# Mutating a minibinder against UPF0102 protein H3C38_18160

The target was UPF0102 protein H3C38_18160 from Rhodospirillales.

Target sequence: MTAAARRRAERRGRWSETLCVWSLRLRGWRILARDFASGRGTGAGQVDIIAARWGVLAVIEVKARDTAADALAALSGRQRRRLLRGAEAFLRHRPDLAAHDLRFDLMLVTPGRWPIHVVDAWRDGG

Starting binder: EDVIEIPSEEILEELVDELGEDLGEDLDNPDGLRPYVELSPSEDESEDGSYFVYTLTIKLENANGEPIEVMNQKIKVPKE

Co-folded model of the target and the binder:
């Protein structure tokens, strides 16, 4: 991959995440955090978007994939655990949100199309 | 196609202004890419005439003013 192609891919990632934020805001979501990182040594991963609506707290990962199946295949169990720990860290700072239903969603991004919101894409536990 | 309902034109205008500001803040990219946000009345009516219909257009242009990506979203706003 050339340096120019890599820079293009990085810009599309940032652009795509901003479009995801706005797709959510237009649909009534309150954006609570973007690129949330809870700290060193916690085992928590960076969370792309945390948003709230109607008693739901959604932890949202943005993926440049055409289908939910491909996006889920790209999320390892280790990454899912890191996202869960990121959500828990966020909630420790926001006890006012403790009554919300925690949910893990995906947003799929493709060129030239609004992001697709995949609600309840995976669950902790099982 | 998906249609987003926004409660009033005032709220829609505020959201569109904020969107334009957020995308403008992303303009710190080295290739001179420029986002544009446009809100246009649609000539289409809602099925029952209860809504104004708009098209929200987001364009990404290169430094030469050529569009490299264009997205549209229909929005409806209840009539008073």
């Amino acid at each position: 991959m050339t340096a120019a192609a890599r820079r293009r891919a990085e810009r599309r990632g940032r652009w795509s995440e901003t479009l995801c934020v706005w797709s959510l805001r237009l649909r009534g979501w309150r954006i609570l955090a973007r690129d949330f990182a809870s700290g060193r040594g916690t085992g928590a991963g960076q969370v792309d978007i945390i948003a709230a609506r109607w008693g739901v707290l959604a932890v949202i990962e943005v993926k440049a994939r055409d289908t939910a199946a491909d996006a889920l295949a790209a999320l390892s169990g280790r990454q899912r655990r890191r996202l869960l720990r990121g959500a828990e860290a966020f909630l420790r700072h926001r006890p006012d949100l403790a009554a919300h239903d925690l949910r893990f969603d995906l947003m799929l991004v493709t060129p030239g199309r609004w992001p697709i919101h995949v609600v309840d894409a995976w669950r902790d536990g099982g | 196609e998906d249609v987003i309902e926004i409660p009033s034109e005032e709220i829609l205008e505020e959201l569109v202004d904020e969107l334009g500001e957020d995308l403008g803040e992303d303009l710190d990219n080295p290739d001179g890419l420029r986002p544009y946000v446009e809100l246009s009345p649609s000539e289409d009516e809602s099925e029952d005439g209860s809504y104004f219909v708009y098209t929200l257009t987001i364009k990404l242009e290169n430094a030469n003013g050529e569009p490299i990506e264009v997205m549209n979203q229909k929005i409806k706003v209840p009539k008073e």

All structures and binding effects here were predicted by modelling, and experiments might show otherwise.

## Leu19Met + Glu69Gln

Binder Leu19 lay against target Trp22, while Glu69 formed a salt bridge with target Arg12 and touched Pro111 and Gly112. Predicted affinity was essentially unchanged, so the starting design remained the reference, the best design so far.

Met19 additionally reached target Leu26, whereas Gln69 lost the salt bridge and only grazed the target. A gain and a loss may have cancelled, or neither mattered much.

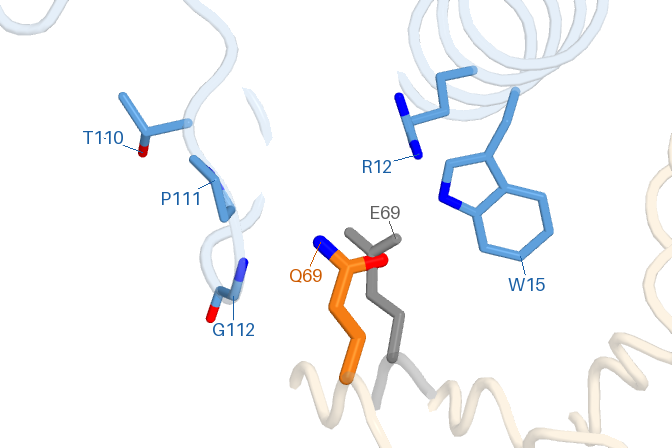
Glu69Gln near target Arg12, Trp15, Pro111 and Gly112, with the old side chain gray, the new one orange and target residues blue. These views use one predicted model apiece and draw its polar contacts as dashes; the discussion ignores those that don't recur across predictions.

## Asp31Glu + Pro35Gln

Binder Asp31, in a loop, paired with target Arg11, and Pro35, in strand 2, rested on target Trp15. The modelled interaction got weaker.

Glu31 kept the salt bridge, and Gln35 added a hydrogen bond to Trp15, although binder Leu15 lost touch with target Leu26. Two more flexible side chains may have cost more to order than the new bond repaid.

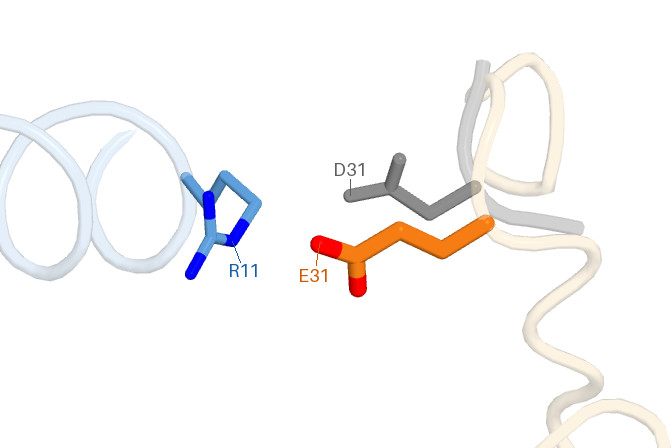
Asp31Glu beside target Arg11.

## Leu19Met + Asp26Ala

In binder helix 1, Leu19 contacted target Trp22 and Asp26 hydrogen-bonded to target Thr18. Predicted affinity increased greatly, and this variant became the reference.

Met19 again reached target Leu26. Ala26 sat against target Arg14, with a backbone hydrogen bond to it, and binder Leu23 gained contact with target Leu19. Alanine suits helices and may have allowed a closer fit. The earlier neutral result with Met19 hinted that Ala26 mattered, but neither mutation was tested alone.

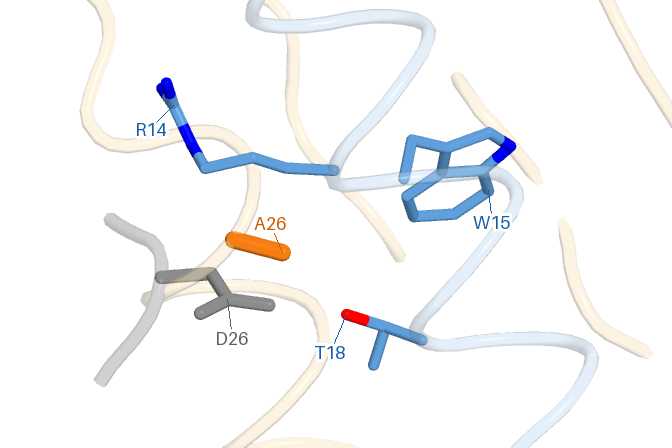
Asp26Ala among target Arg14, Trp15 and Thr18.

## Leu27Tyr + Pro35Phe

Binder Leu27 and Pro35 both leaned on target Trp15. The calculation disfavored this pair of mutations.

Both aromatic rings still touched Trp15, but binder Leu60 no longer did, and the salt bridge from binder Asp31 to target Arg11 disappeared. The added bulk probably crowded this site.

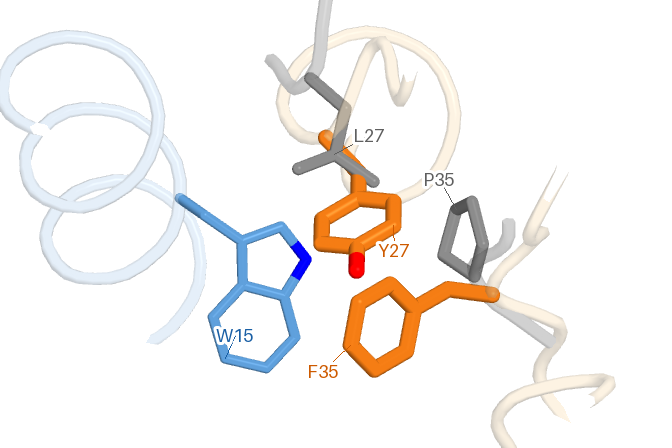
Leu27Tyr and Pro35Phe around target Trp15.

## Met19Pro + Met71Gln

Binder Met19 covered target Trp22 and Leu26, while Met71, in strand 4, spanned target Leu19, Gly112, Arg113 and Trp114. The modelled interface deteriorated.

The binder shifted, with Pro19 retaining only Trp22 and Gln71 only Leu19 and Trp114. Binder Leu15 and Glu18 left Trp22, and Asp22 lost its hydrogen bond there. Proline may have distorted the helix, and polar glutamine may have suited its largely hydrophobic site poorly.

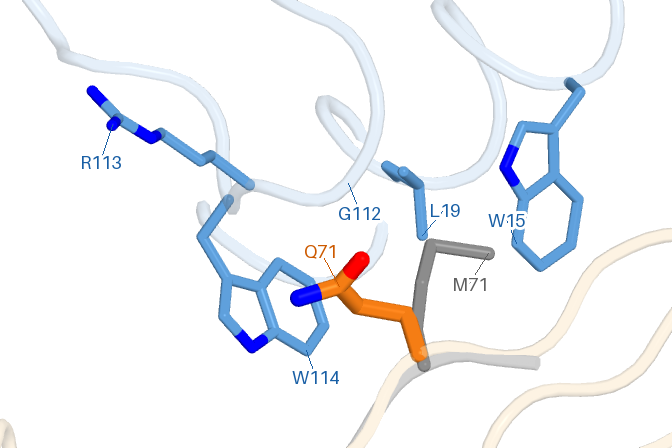
Met71Gln near target Trp15, Leu19, Gly112, Arg113 and Trp114, with the old binder overlaid on the new pose.

## Glu69Lys + Asn72Met

Binder Glu69 paired with target Arg12, hydrogen-bonded to Trp15 and touched Pro111 and Gly112. Binder Asn72 made a backbone hydrogen bond to target Trp114. Predicted affinity was much lower.

The variant could not be placed reliably, so its contacts were unknown. Since glutamine at 69 had been tolerated, repulsion between lysine and Arg12 was a likelier explanation than loss of the salt bridge alone. Met72 may also have contributed.

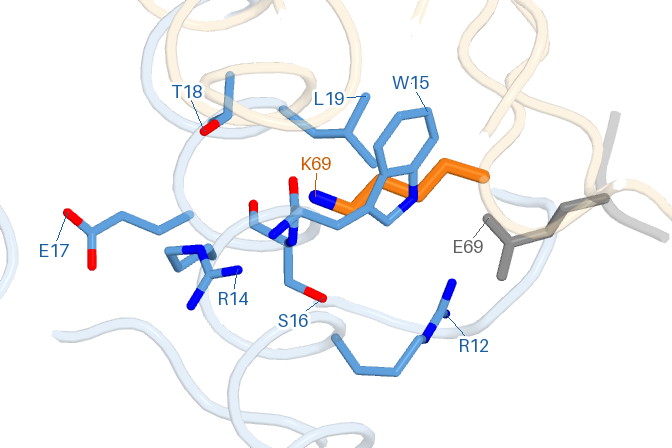
Glu69Lys near target Arg12, Trp15 and their neighbors, with the variant superimposed on the earlier design's pose.

## Leu27Asn + Asn72Ile

Binder Leu27 contacted target Trp15, and Asn72 bonded through the backbone to target Trp114. Predicted affinity decreased.

Both contacts survived, but binder Ala26 lost its hydrogen bond to target Arg14. Polar asparagine, a poor helix former, may have unsettled this part of helix 1, though an effect of Ile72 could not be excluded.

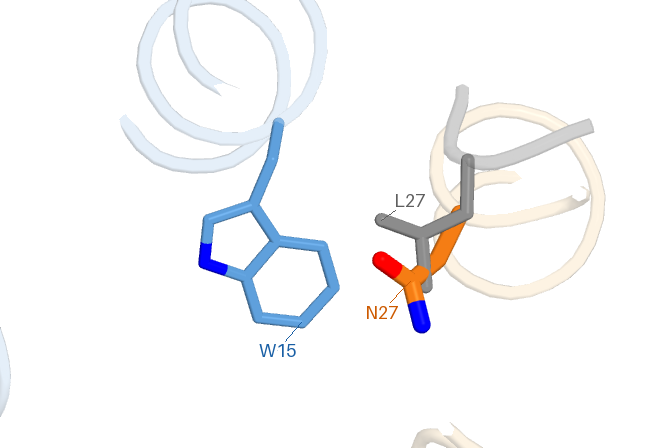
Leu27Asn beside target Trp15.

## Glu5Phe + Leu23Ile

Binder Glu5 had no lasting contact with the target, whereas Leu23 nestled among target Trp15, Thr18 and Leu19. The variant bound more weakly in the model.

Phe5 also stayed clear of the target. Ile23 kept only Trp15, and binder Ala26 no longer packed against target Arg14. Isoleucine branches nearer the backbone than leucine and probably fitted this site less well.

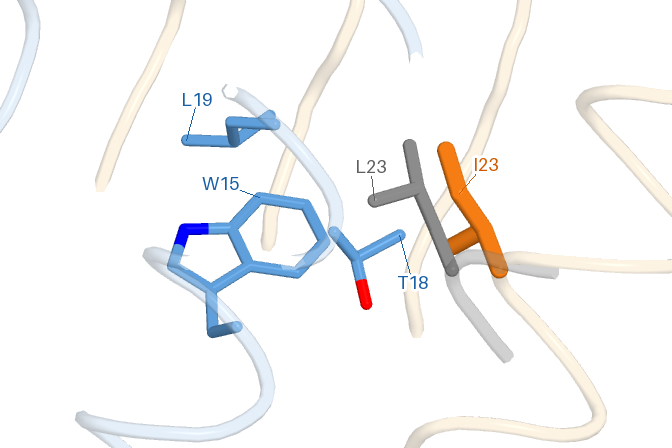
Leu23Ile among target Trp15, Thr18 and Leu19.

## Leu15Tyr + Asn72Ser

Binder Leu15 touched target Trp22 and Leu26, and Asn72 held the backbone hydrogen bond to target Trp114. The modelled interaction got stronger, and both mutations passed into the new reference.

Tyr15 contacted only Trp22, Ser72 preserved the backbone bond, and binder Leu27 gained contact with target Arg11. Aromatic packing between tyrosine and tryptophan may have helped, but the two mutations' effects were not separated.

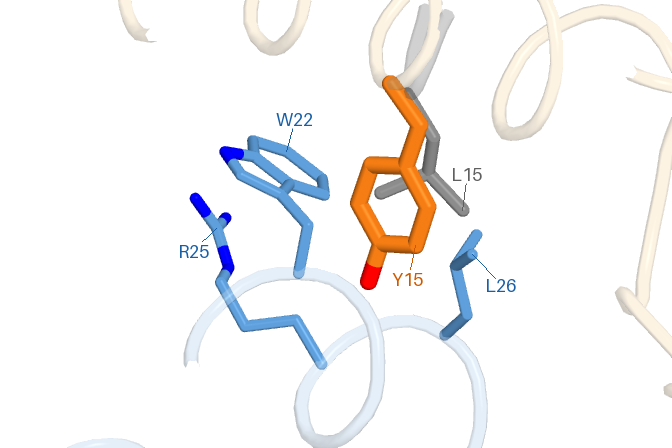
Leu15Tyr near target Trp22, Arg25 and Leu26.

## Tyr15Arg + Asp28Val

Binder Tyr15 lay on target Trp22, while Asp28, in a loop, only brushed target Arg14. The calculation disfavored the variant.

Arg15 still reached Trp22 but brought positive charge close to target Arg25, a likely source of repulsion. Val28 merely skimmed target Arg11, and binder Ala26 and Glu69 lost their hydrogen bonds to the target.

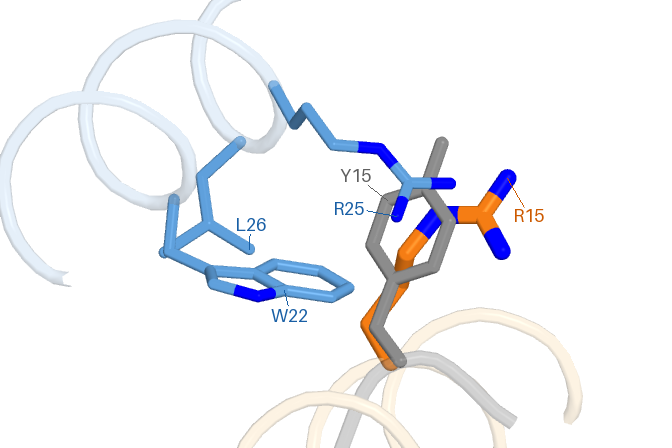
Tyr15Arg near target Trp22, Arg25 and Leu26.

## Ile68Leu + Gln73Val

Binder Ile68 made no persistent target contact. Gln73 hydrogen-bonded to target Arg27 and rested on Trp114. Predicted affinity stayed about level, and the reference was retained.

Leu68 likewise remained off the interface. Val73 kept the Trp114 contact without the hydrogen bond, suggesting that this bond was dispensable.

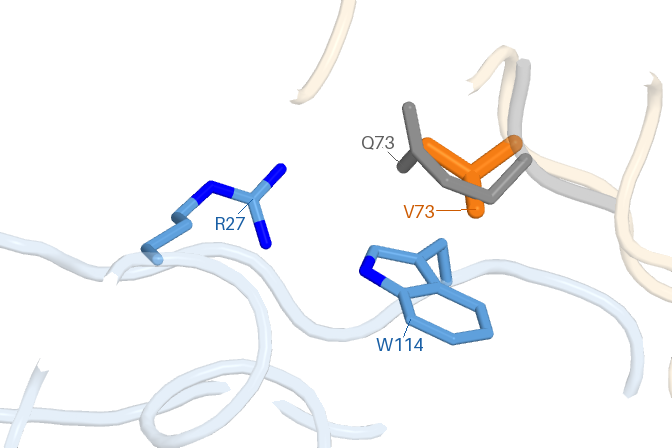
Gln73Val near target Arg27 and Trp114.

## Glu18Asp + Leu23Ile

Binder Glu18 lay along target Trp22 and formed a salt bridge with Arg25. Binder Leu23 contacted target Trp15, Thr18 and Leu19. The modelled interface deteriorated sharply.

Asp18 kept Trp22 but was apparently too short to reach Arg25, and Ile23 again touched only Trp15. The drop exceeded that of the earlier Ile23 variant, consistent with a role for the salt bridge, although the reference had also changed.

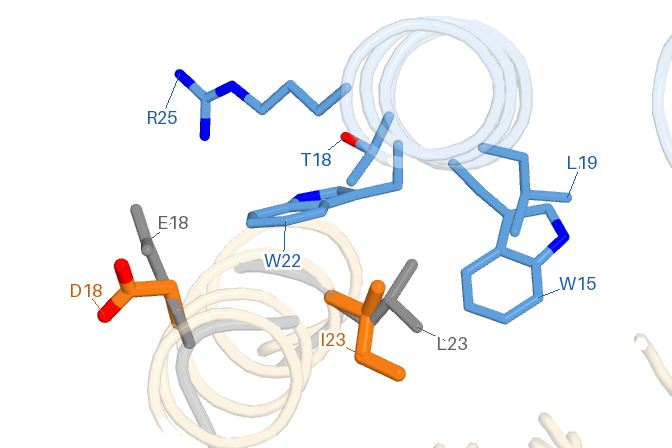
Glu18Asp and Leu23Ile near target Trp15, Thr18, Leu19, Trp22 and Arg25.

## Ile58Val + Met71Val

Binder Ile58, in strand 3, touched target Trp15 and Trp114, while Met71 reached target Leu19, Gly112, Arg113 and Trp114. Predicted affinity hardly moved, and neither mutation was kept.

The valines preserved all these contacts except that with Leu19. Valine is hydrophobic and suits strands, which may explain why smaller side chains sufficed.

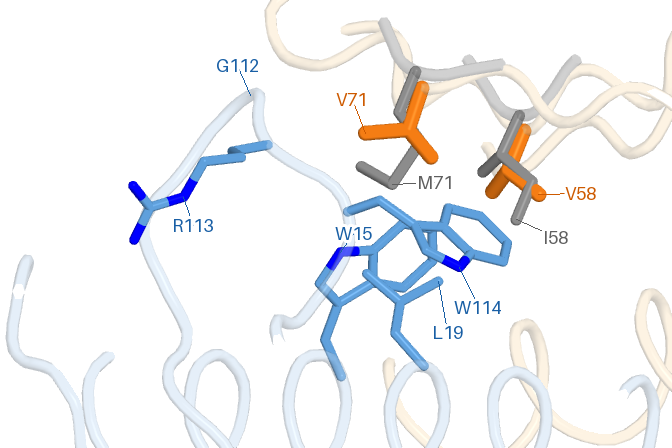
Ile58Val and Met71Val near target Trp15, Leu19, Gly112, Arg113 and Trp114.

## Ile6Tyr + Leu27Gln

Binder Ile6, in strand 1, met target Leu26, and binder Leu27 lay against target Arg11 and Trp15. Predicted affinity decreased steeply.

Tyr6 only grazed target Arg25 and Leu26, and Gln27 had no stable contact. Binder Met19, Leu23 and Ala26 each lost an interaction too, suggesting that helix 1 loosened once these two hydrophobic supports were replaced.

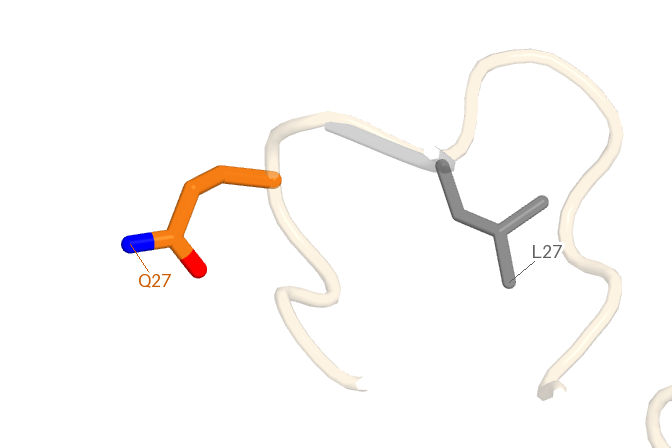
Leu27Gln, with the old binder overlaid on the new pose and no target residue near enough to be drawn.

## Glu18Gln + Leu23Lys

Binder Glu18 engaged target Trp22 and Arg25, and Leu23 sat among target Trp15, Thr18 and Leu19. The modelled interaction got far weaker.

Gln18 touched Arg25 without a salt bridge, and Lys23 left leucine's site for Trp22. Binder Tyr15 came off Trp22, and Ala26 off target Arg14. A new salt bridge from binder Asp22 to target Arg25 did not compensate. Lysine's charge probably suited the largely nonpolar site poorly.

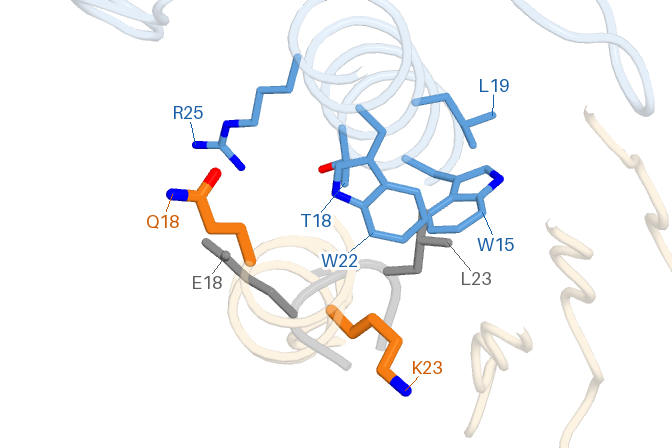
Glu18Gln and Leu23Lys near target Trp15, Thr18, Leu19, Trp22 and Arg25.

## Asp22Glu + Leu27Ala

Binder Asp22 touched and hydrogen-bonded to target Trp22, while Leu27 contacted target Arg11 and Trp15. Predicted affinity was lower.

Glu22 kept those interactions and added a salt bridge with target Arg34. However, Ala27 reached only Trp15, and binder Ala26 lost its hydrogen bond to target Arg14. The lost packing may have outweighed the added ion pair.

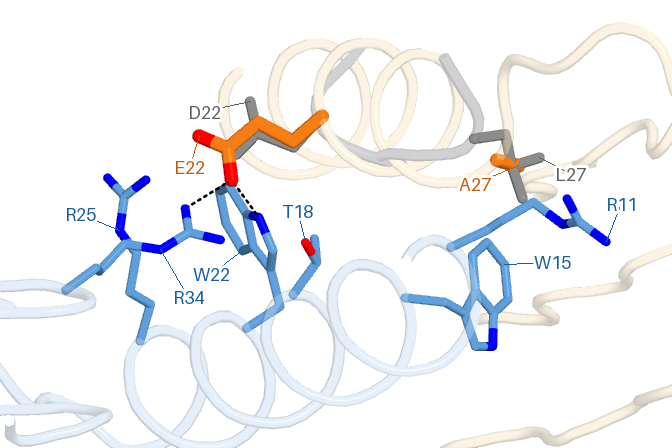
Asp22Glu and Leu27Ala near target Arg11, Trp15, Thr18, Trp22, Arg25 and Arg34.

## The final design and what the predictions favored

The best design carried Leu15Tyr + Leu19Met + Asp26Ala + Asn72Ser. Its predicted affinity was much higher than the starting design's, and its interface was modelled with confidence.

Final binder: EDVIEIPSEEILEEYVDEMGEDLGEALDNPDGLRPYVELSPSEDESEDGSYFVYTLTIKLENANGEPIEVMSQKIKVPKE

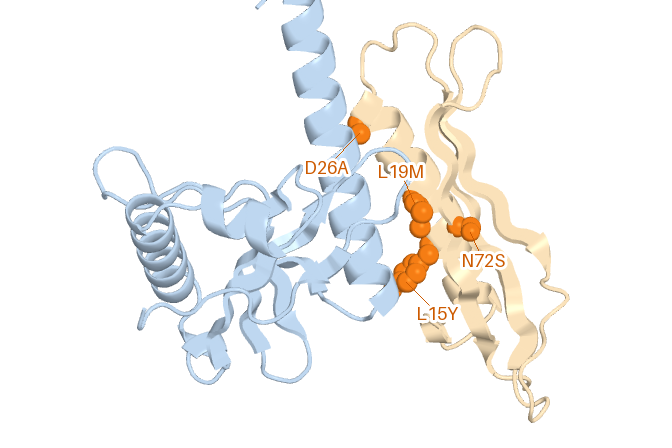
The final complex, with the target pale blue, the binder pale orange and the mutated side chains as orange spheres.

The predictions favored close packing around target Trp15, Trp22 and Trp114. On binder helix 1, this meant tyrosine at 15 and methionine at 19 against Trp22, leucines at 23 and 27 against Trp15, and a small alanine at 26 beside Arg14. Every variant replacing either leucine was disfavored, though always with a second mutation present.

On the binder's strands, hydrophobic residues at 6, 58 and 71 covered target Leu26, Trp15 and Trp114, with valine tolerated at 58 and 71. Position 72 bonded to Trp114 through the backbone, with serine in the best design. Binder Glu18, Asp31 and Glu69 complemented target Arg25, Arg11 and Arg12, although the last pairing appeared less essential.

The predictions argued against positive charge at binder positions 15, 23 and 69, proline within helix 1, extra bulk around target Trp15, and gaining a polar contact at the expense of hydrophobic packing.